# Designing an antibody Fv against the oxoglutarate dehydrogenase inhibitor

This site on the oxoglutarate dehydrogenase inhibitor of Actinomycetota mixes hydrophobic strand residues with polar loops and charges of both signs. An antibody has to cover the greasy parts while giving nearby polar groups partners to replace the water they lose.

Target sequence: MSENSGNSGSLDPQVETTSVFRADLLKEMESSAGSDASATSADNLPAGAGLLVVKRGPNAGARFLLDQETTSAGRHPESDIFLDDVTVSRRHAEFRRTEDGGYEVVDVGSLNGTYVNREPRNSQVLTTGDEIQIGKFRLVFLASPNN

Starting Fv: VH: DVQLQESGPSLVKPSQTLSLTCSVTGDSVSEDSWSWIRKFPGNRLEYMGYVTLLGIKLYNPSLKSRISITRDTSKNQYYLDLNSVTTEDTATYYCANLAGTYWGQGTLVTVSA VL: DIVLTQSPATLSVTPGNSVSLSCRASQSVGRQLHWYQQKSHESPRLLIKAASSLQSGIPSRFSGSGSGTDFTLSINSVETEDFGMYFCQQSQGFDRTFGGGTKLEIK

Modelled complex:
Amino acid sequence: MSENSGNSGSLDPQVETTSVFRADLLKEMESSAGSDASATSADNLPAGAGLLVVKRGPNAGARFLLDQETTSAGRHPESDIFLDDVTVSRRHAEFRRTEDGGYEVVDVGSLNGTYVNREPRNSQVLTTGDEIQIGKFRLVFLASPNN
Amino acid sequence: DVQLQESGPSLVKPSQTLSLTCSVTGDSVSEDSWSWIRKFPGNRLEYMGYVTLLGIKLYNPSLKSRISITRDTSKNQYYLDLNSVTTEDTATYYCANLAGTYWGQGTLVTVSA
Amino acid sequence: DIVLTQSPATLSVTPGNSVSLSCRASQSVGRQLHWYQQKSHESPRLLIKAASSLQSGIPSRFSGSGSGTDFTLSINSVETEDFGMYFCQQSQGFDRTFGGGTKLEIK
Repeated sequence: MSENSGNSGSLDPQVETTSVFRADLLKEMESSAGSDASATSADNLPAGAGLLVVKRGPNAGARFLLDQETTSAGRHPESDIFLDDVTVSRRHAEFRRTEDGGYEVVDVGSLNGTYVNREPRNSQVLTTGDEIQIGKFRLVFLASPNN
Repeated sequence: DVQLQESGPSLVKPSQTLSLTCSVTGDSVSEDSWSWIRKFPGNRLEYMGYVTLLGIKLYNPSLKSRISITRDTSKNQYYLDLNSVTTEDTATYYCANLAGTYWGQGTLVTVSA
Repeated sequence: DIVLTQSPATLSVTPGNSVSLSCRASQSVGRQLHWYQQKSHESPRLLIKAASSLQSGIPSRFSGSGSGTDFTLSINSVETEDFGMYFCQQSQGFDRTFGGGTKLEIK
């Protein structure tokens, strides 16, 4: 089951492009409000997908679906996850699928580094609940439970 | 710096509900994911369950009918309730963030008549 | 659920020697396997995340390897502060589980 949540009308262009197909998933996640379980809708994610939730920084509350082999993050307008802040390098990090169906974050030469749970990493295999910091943005990773 | 502190009773009678509080300072309960873990006599650890920042709750199947984990963002606390305890629930109880990078000191709870 | 089997249950070592601790999963956990140390009267401490990622503040004599079902924690040149319990923990399943632990003690 796929699980996506987001604020209506506040998604960046890359999430919106991805979510033409995924827009129904985001709406289902939001429309199941009313309980802790409904707020959490991560168990609605397709197998092999992941979700990033912005908890702090510009665009707090935004959600990004990870369902591609590689998803770029950066300040460059063509980034899949567009993080528009001077603390973010143009090409900052990538979220890459692993051989076992999960995700890892890989820093691709950023100026300020990429942090996982407050530790600087060149790369890190992600686990549900991990916090990733890219510039001023703090994101939380949630893995699809359907792997 | 993030700090976690467990509080609650050290002695609970069988069939009662064990209720523990984890008080969090240095971070907001709403901005992280939180778990309860316990250590039995004999040094066996058991992951009891967790709640994510989005409110996703996942409980150990062996405890599913008896466990509840909840949060109160206004008090910056999260809670463990374990119903219908027996002497086999005697353990040291820990709160921790889901990433496992911050832990409370642990609190020993004894279940006996 | 996923069972993690740690061996040996107890490992006696003279400081300065190197050791390896084993953790085997009943089914593949990919790289979702973490190592914790717990000394007497202390809370668990995360040593290794995701099979091989050494945590900040953990000495470089600790290292982890493996994927799938077989995992190893290695300690090169054991020091006296290393004695205690070591647990593996998986996060691949919906419910997380711990191994039974290996006690590392002075020979």

Numbering runs sequentially along each chain. Antibody residues are marked heavy-chain or light-chain, and all others belong to the target. Every structure and effect here comes from computer prediction, not from measurement. Each candidate is built on and compared with the template, the best design up to that point.

## 1. Heavy-chain I56W

Heavy-chain I56, in CDR-H2, rests against T40 and A42. Tryptophan here is predicted to boost binding, and the candidate becomes the template. The new residue hydrogen-bonds to the T40 backbone and lies against A42, L45, L51, L142 and P145, so the gain probably comes from covering more hydrophobic surface.

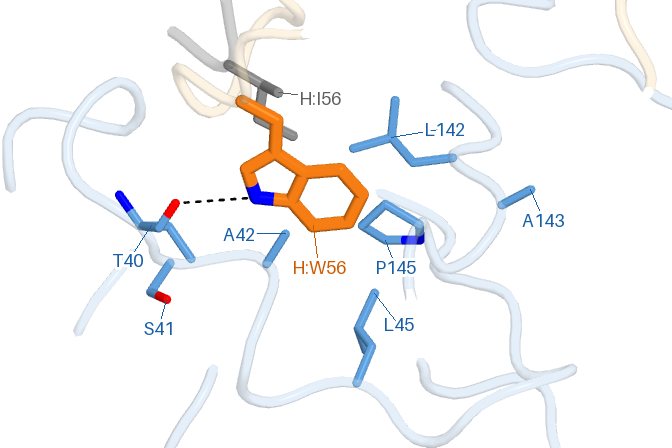
Heavy-chain I56W near T40, A42, L45, L142 and P145, with the old side chain gray, the new one orange and target residues blue. Here and below, any dashes link polar atoms that lie close in one sampled model; the description keeps to bonds found in a majority of the models.

## 2. Light-chain G30N and Q32M

In CDR-L1, light-chain G30 only grazes D100, while light-chain Q32 hydrogen-bonds to T127 and the L126 backbone. The pair is predicted to diminish binding sharply and is dropped. No reliable complex emerges. Methionine cannot replace the amide's hydrogen bonds, and asparagine restricts the backbone more than glycine, so either could be responsible.

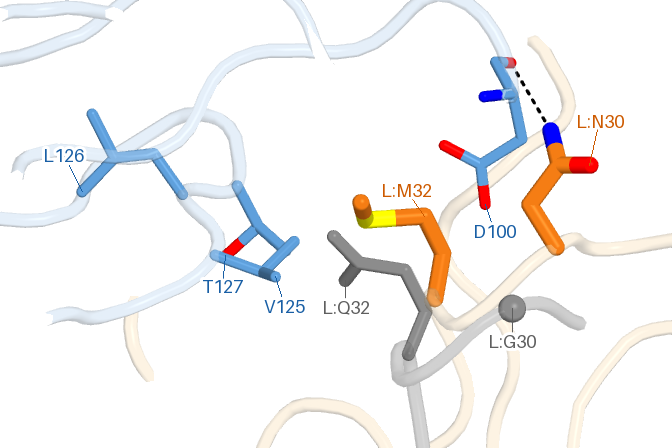
Light-chain G30N and Q32M with D100, V125, L126 and T127.

## 3. Heavy-chain W56V

Heavy-chain W56 spans the surface from T40 and A42 to L142 and P145. With valine, predicted binding falls steeply, so tryptophan stays. Valine makes no lasting target contact, probably because it lacks both the reach of the ring and a polar group.

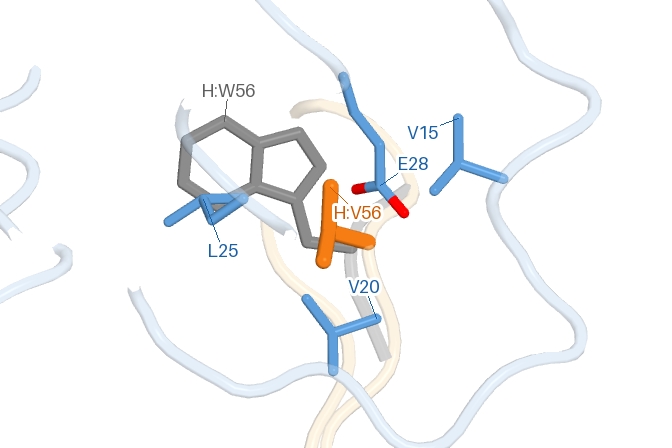
Heavy-chain W56V, with the old binder laid onto the new pose, beside V15, V20, L25 and E28.

## 4. Heavy-chain L53I and L54Y

These CDR-H2 leucines share L142, with heavy-chain L53 also touching V140 and heavy-chain L54 touching V53. Mutating both is predicted to diminish binding greatly, and the leucines remain.

The tyrosine hydrogen-bonds to E30 and R63 and still meets V53 and L142. The isoleucine touches K55 and V140 but loses L142. New polar contacts may not repay a poorer hydrophobic fit, though the two effects cannot be separated.

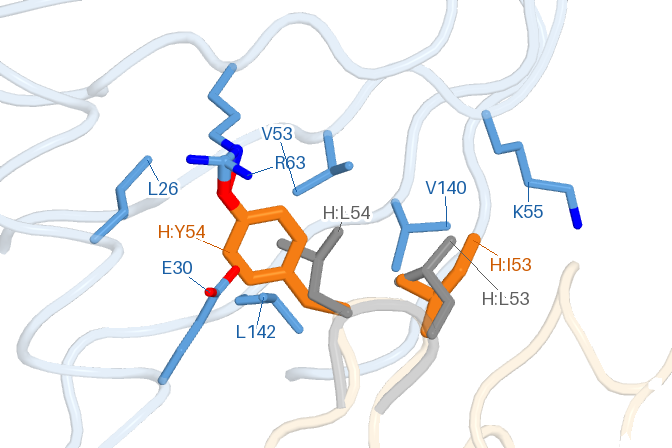
Heavy-chain L53I and L54Y, with the old binder laid onto the new pose, among E30, V53, R63, V140 and L142.

## 5. Heavy-chain W56D and light-chain S53T

Heavy-chain W56 supplies broad packing and a bond to the T40 backbone, and light-chain S53, in CDR-L2, hydrogen-bonds to Q124. Together the mutations are predicted to boost binding, and both enter the template.

The aspartate hydrogen-bonds to S41 and the A42 backbone. The threonine keeps the Q124 bond and adds packing there, although light-chain L54 and S56 lose backbone bonds to R121 and E119. Polar contacts with the loop may be an alternative to the ring's packing, but neither mutation can take the credit alone.

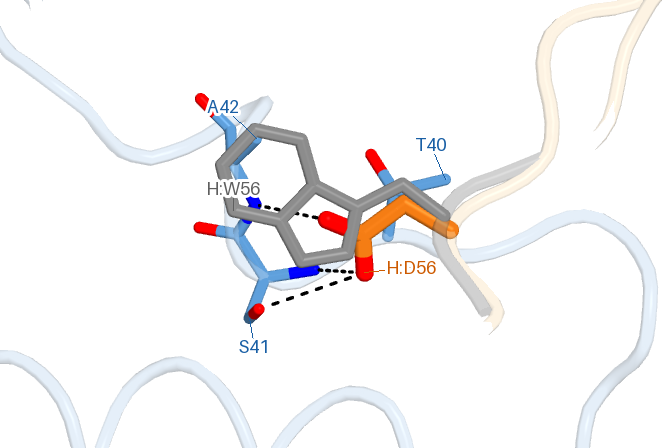
Heavy-chain W56D, with the old binder laid onto the new pose, next to T40, S41 and A42.

## 6. Heavy-chain K57T

Heavy-chain K57, in CDR-H2, has no persistent contact with the target. The mutation is predicted to diminish binding severely and is discarded. Threonine just brushes T40, while light-chain K49 loses its packing on Q124 and light-chain R96 its bond to the T128 backbone. The local contacts do not explain so large an effect.

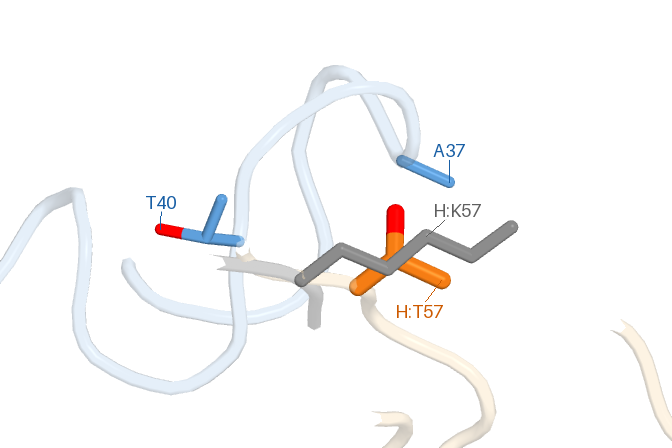
Heavy-chain K57T near A37 and T40.

## 7. Heavy-chain Y50R and light-chain R96Y

Heavy-chain Y50, in CDR-H2, does not consistently touch the target, and light-chain R96, in CDR-L3, hydrogen-bonds to the T128 backbone. A large drop in predicted binding follows, leaving the template unchanged. The complex cannot be modelled with confidence. Both positions typically lie near the junction of the two chains, so the exchange may disturb their fit.

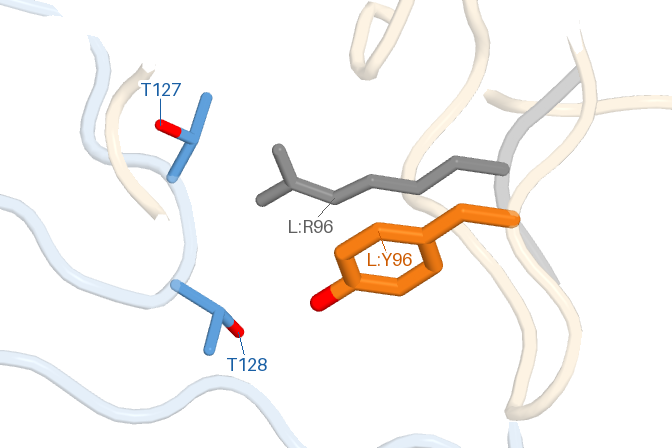
Light-chain R96Y beside T127 and T128.

## 8. Heavy-chain L54P

Heavy-chain L54 lies against V53, R63 and L142. Proline is predicted to diminish binding substantially and is not kept. It reaches only L142, the antibody shifts, and heavy-chain L53 loses L142, as that position does in candidate 4. The short, rigid ring probably spoils the joint packing of the leucines.

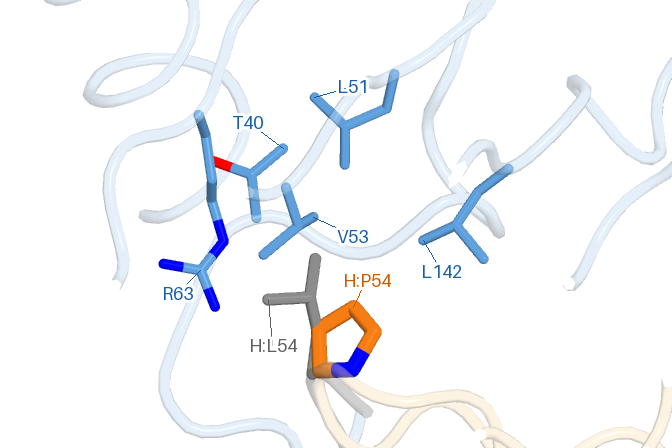
Heavy-chain L54P with V53, R63 and L142.

## 9. Heavy-chain D32S and Y59Q

Heavy-chain D32, in CDR-H1, skims G129, and heavy-chain Y59, in CDR-H2, makes no stable contact. Predicted binding is much weaker with the pair, so the template stands. No trustworthy pose is found, and such sparse contacts leave the cause unclear.

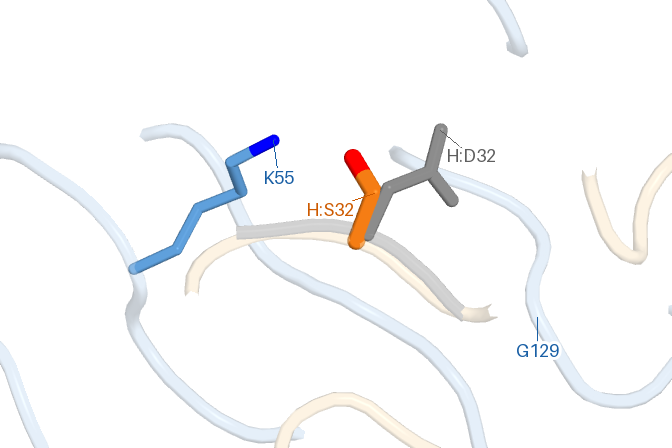
Heavy-chain D32S, laid onto the template's pose, near K55 and G129.

## 10. Heavy-chain D56N

Heavy-chain D56 hydrogen-bonds to S41 and the A42 backbone. Asparagine is predicted to diminish binding heavily, and aspartate is retained. The candidate has no dependable pose. The two residues are similar in size, which suggests that a small side chain here needs the charge or stronger hydrogen-bond acceptance of a carboxylate.

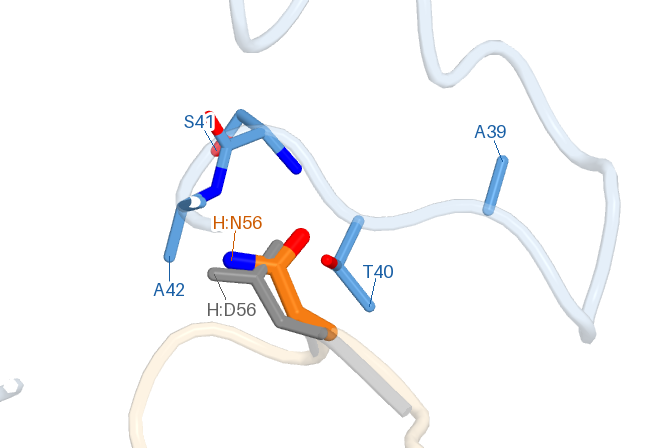
Heavy-chain D56N, laid onto the template's pose, beside T40, S41 and A42.

## 11. Heavy-chain L98T

Heavy-chain L98, in CDR-H3, sits against T128 and G129. The mutation brings a major loss of predicted binding and is set aside. The antibody cannot be placed with any certainty. Shorter and more polar, threonine may fail to cover this turn.

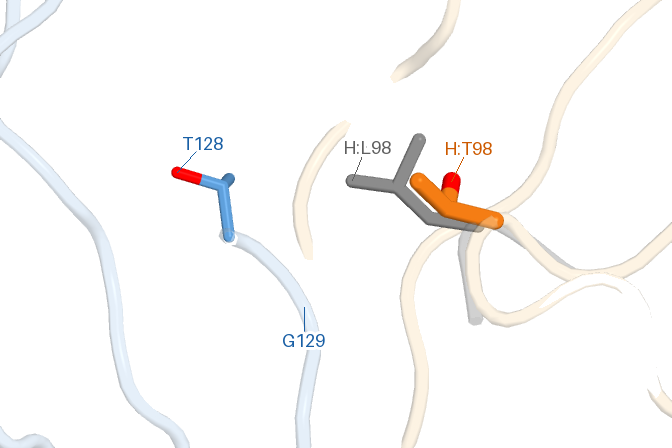
Heavy-chain L98T, laid onto the template's pose, with T128 and G129.

## 12. Light-chain A50V

Light-chain A50, in CDR-L2, touches V125. Valine is predicted to diminish binding drastically, so alanine remains. No convincing complex forms in the model. The branched side chain may crowd a spot with room for only a methyl group.

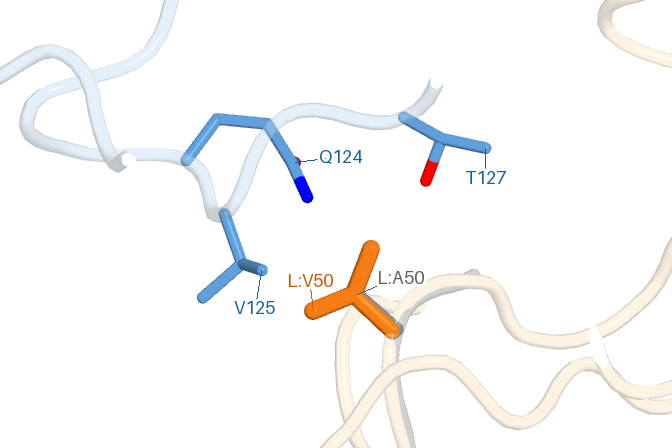
Light-chain A50V, laid onto the template's pose, by Q124, V125 and T127.

## 13. Light-chain K49N

Light-chain K49, a framework residue, lies along Q124, hydrogen-bonds to T127 and forms a salt bridge with D130. Asparagine leaves predicted binding far weaker and is not adopted.

It hydrogen-bonds only to Q124. Light-chain S91 gains a bond to T127 and light-chain L54 regains one to R121, but these apparently cannot replace the reach and charge of lysine.

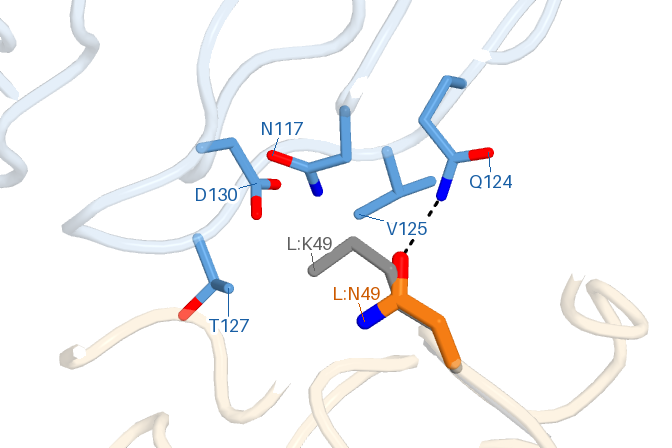
Light-chain K49N among Q124, T127 and D130.

## 14. Heavy-chain E31D and A99P

Heavy-chain E31, in CDR-H1, lies against K55 and R56, with a backbone hydrogen bond to the former and a salt bridge to the latter. Heavy-chain A99, in CDR-H3, lightly touches N117, G129 and D130. The combination is predicted to boost binding and becomes the template.

The aspartate keeps only the packing, while the proline settles against N117 and G129. Heavy-chain D32 gains a salt bridge with K55, though it also nears the like-charged E131, and light-chain L54 recovers its R121 bond. Heavy-chain D27 loses its R56 salt bridge, and light-chain R96 its T128 bond. A snugger, stiffer CDR-H3 and the new charge pairing may outweigh the losses, but neither mutation is tested alone.

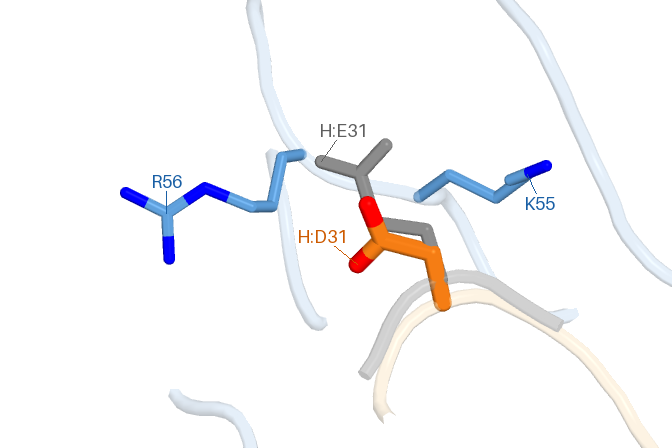
Heavy-chain E31D beside K55 and R56.

## 15. Heavy-chain Y50W and D56R

Heavy-chain Y50 now grazes T128. Heavy-chain D56 bonds to the A42 backbone and rests against D43, despite their shared charge. The mutations are predicted to diminish binding steeply, and neither is kept.

No credible pose results. Arginine might pair with D43, but it removes the carboxylate, and tryptophan adds bulk near T128. Either could do the damage.

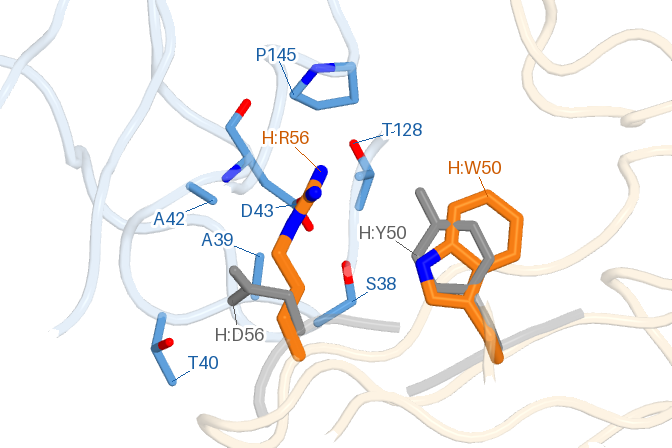
Heavy-chain Y50W and D56R, laid onto the template's pose, with A42, D43 and T128.

## 16. Heavy-chain D56W and K57T

Heavy-chain D56 contacts A42 and D43, while heavy-chain K57 has no regular target partner. Predicted binding declines strongly, and the template is unchanged.

The tryptophan covers M29, S41, A42, L45, L51 and L142, the threonine brushes S38, and light-chain F94 gains contact with P145. Since tryptophan helps in candidate 1 and K57T alone hurts in candidate 6, the threonine is the likelier cause.

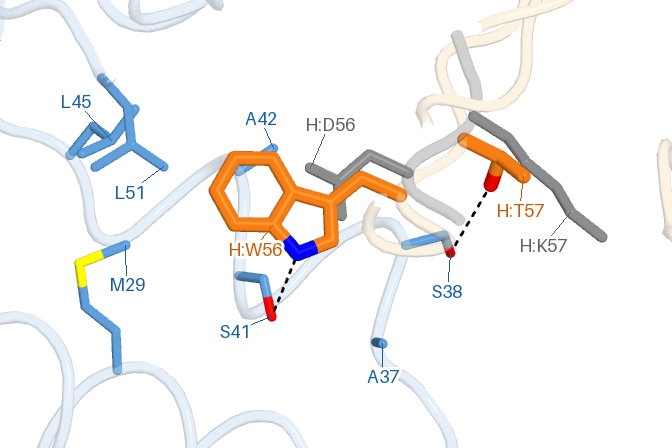
Heavy-chain D56W and K57T near M29, S38, A42, L45 and L51.

## The resulting design

Candidate 14 is the best overall, carrying heavy-chain E31D, I56D and A99P with light-chain S53T. Its modelled interface is confident, and it is predicted to bind far better than the starting Fv.

Final Fv: VH: DVQLQESGPSLVKPSQTLSLTCSVTGDSVSDDSWSWIRKFPGNRLEYMGYVTLLGDKLYNPSLKSRISITRDTSKNQYYLDLNSVTTEDTATYYCANLPGTYWGQGTLVTVSA VL: DIVLTQSPATLSVTPGNSVSLSCRASQSVGRQLHWYQQKSHESPRLLIKAASTLQSGIPSRFSGSGSGTDFTLSINSVETEDFGMYFCQQSQGFDRTFGGGTKLEIK

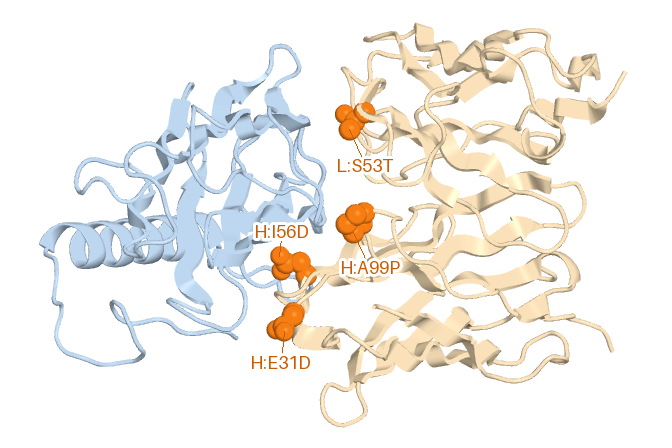
The final complex, with the target pale blue, the antibody pale orange and side chains that differ from the start as orange spheres.

## What the target wants

The predictions favor leucines at heavy-chain 53 and 54 over V53, V140 and L142, and leucine at heavy-chain 98 against T128 and G129. On the Q124 to D130 stretch, they favor a long cation at light-chain 49, a small residue at 50 and probably a hydrogen-bonding amide at 32.

Heavy-chain 56 appears to need either a broad aromatic ring or a carboxylate that bonds to the loop around A42, and valine and asparagine both fare poorly. Its aspartate is favored together with threonine at light-chain 53. Likewise, aspartate at heavy-chain 31, beside K55 and R56, is favored together with proline at 99.

The predictions argue against shortening the hydrophobic anchors, enlarging light-chain A50 or neutralizing light-chain K49. They also caution against treating residues with little contact, such as heavy-chain K57, as free to change.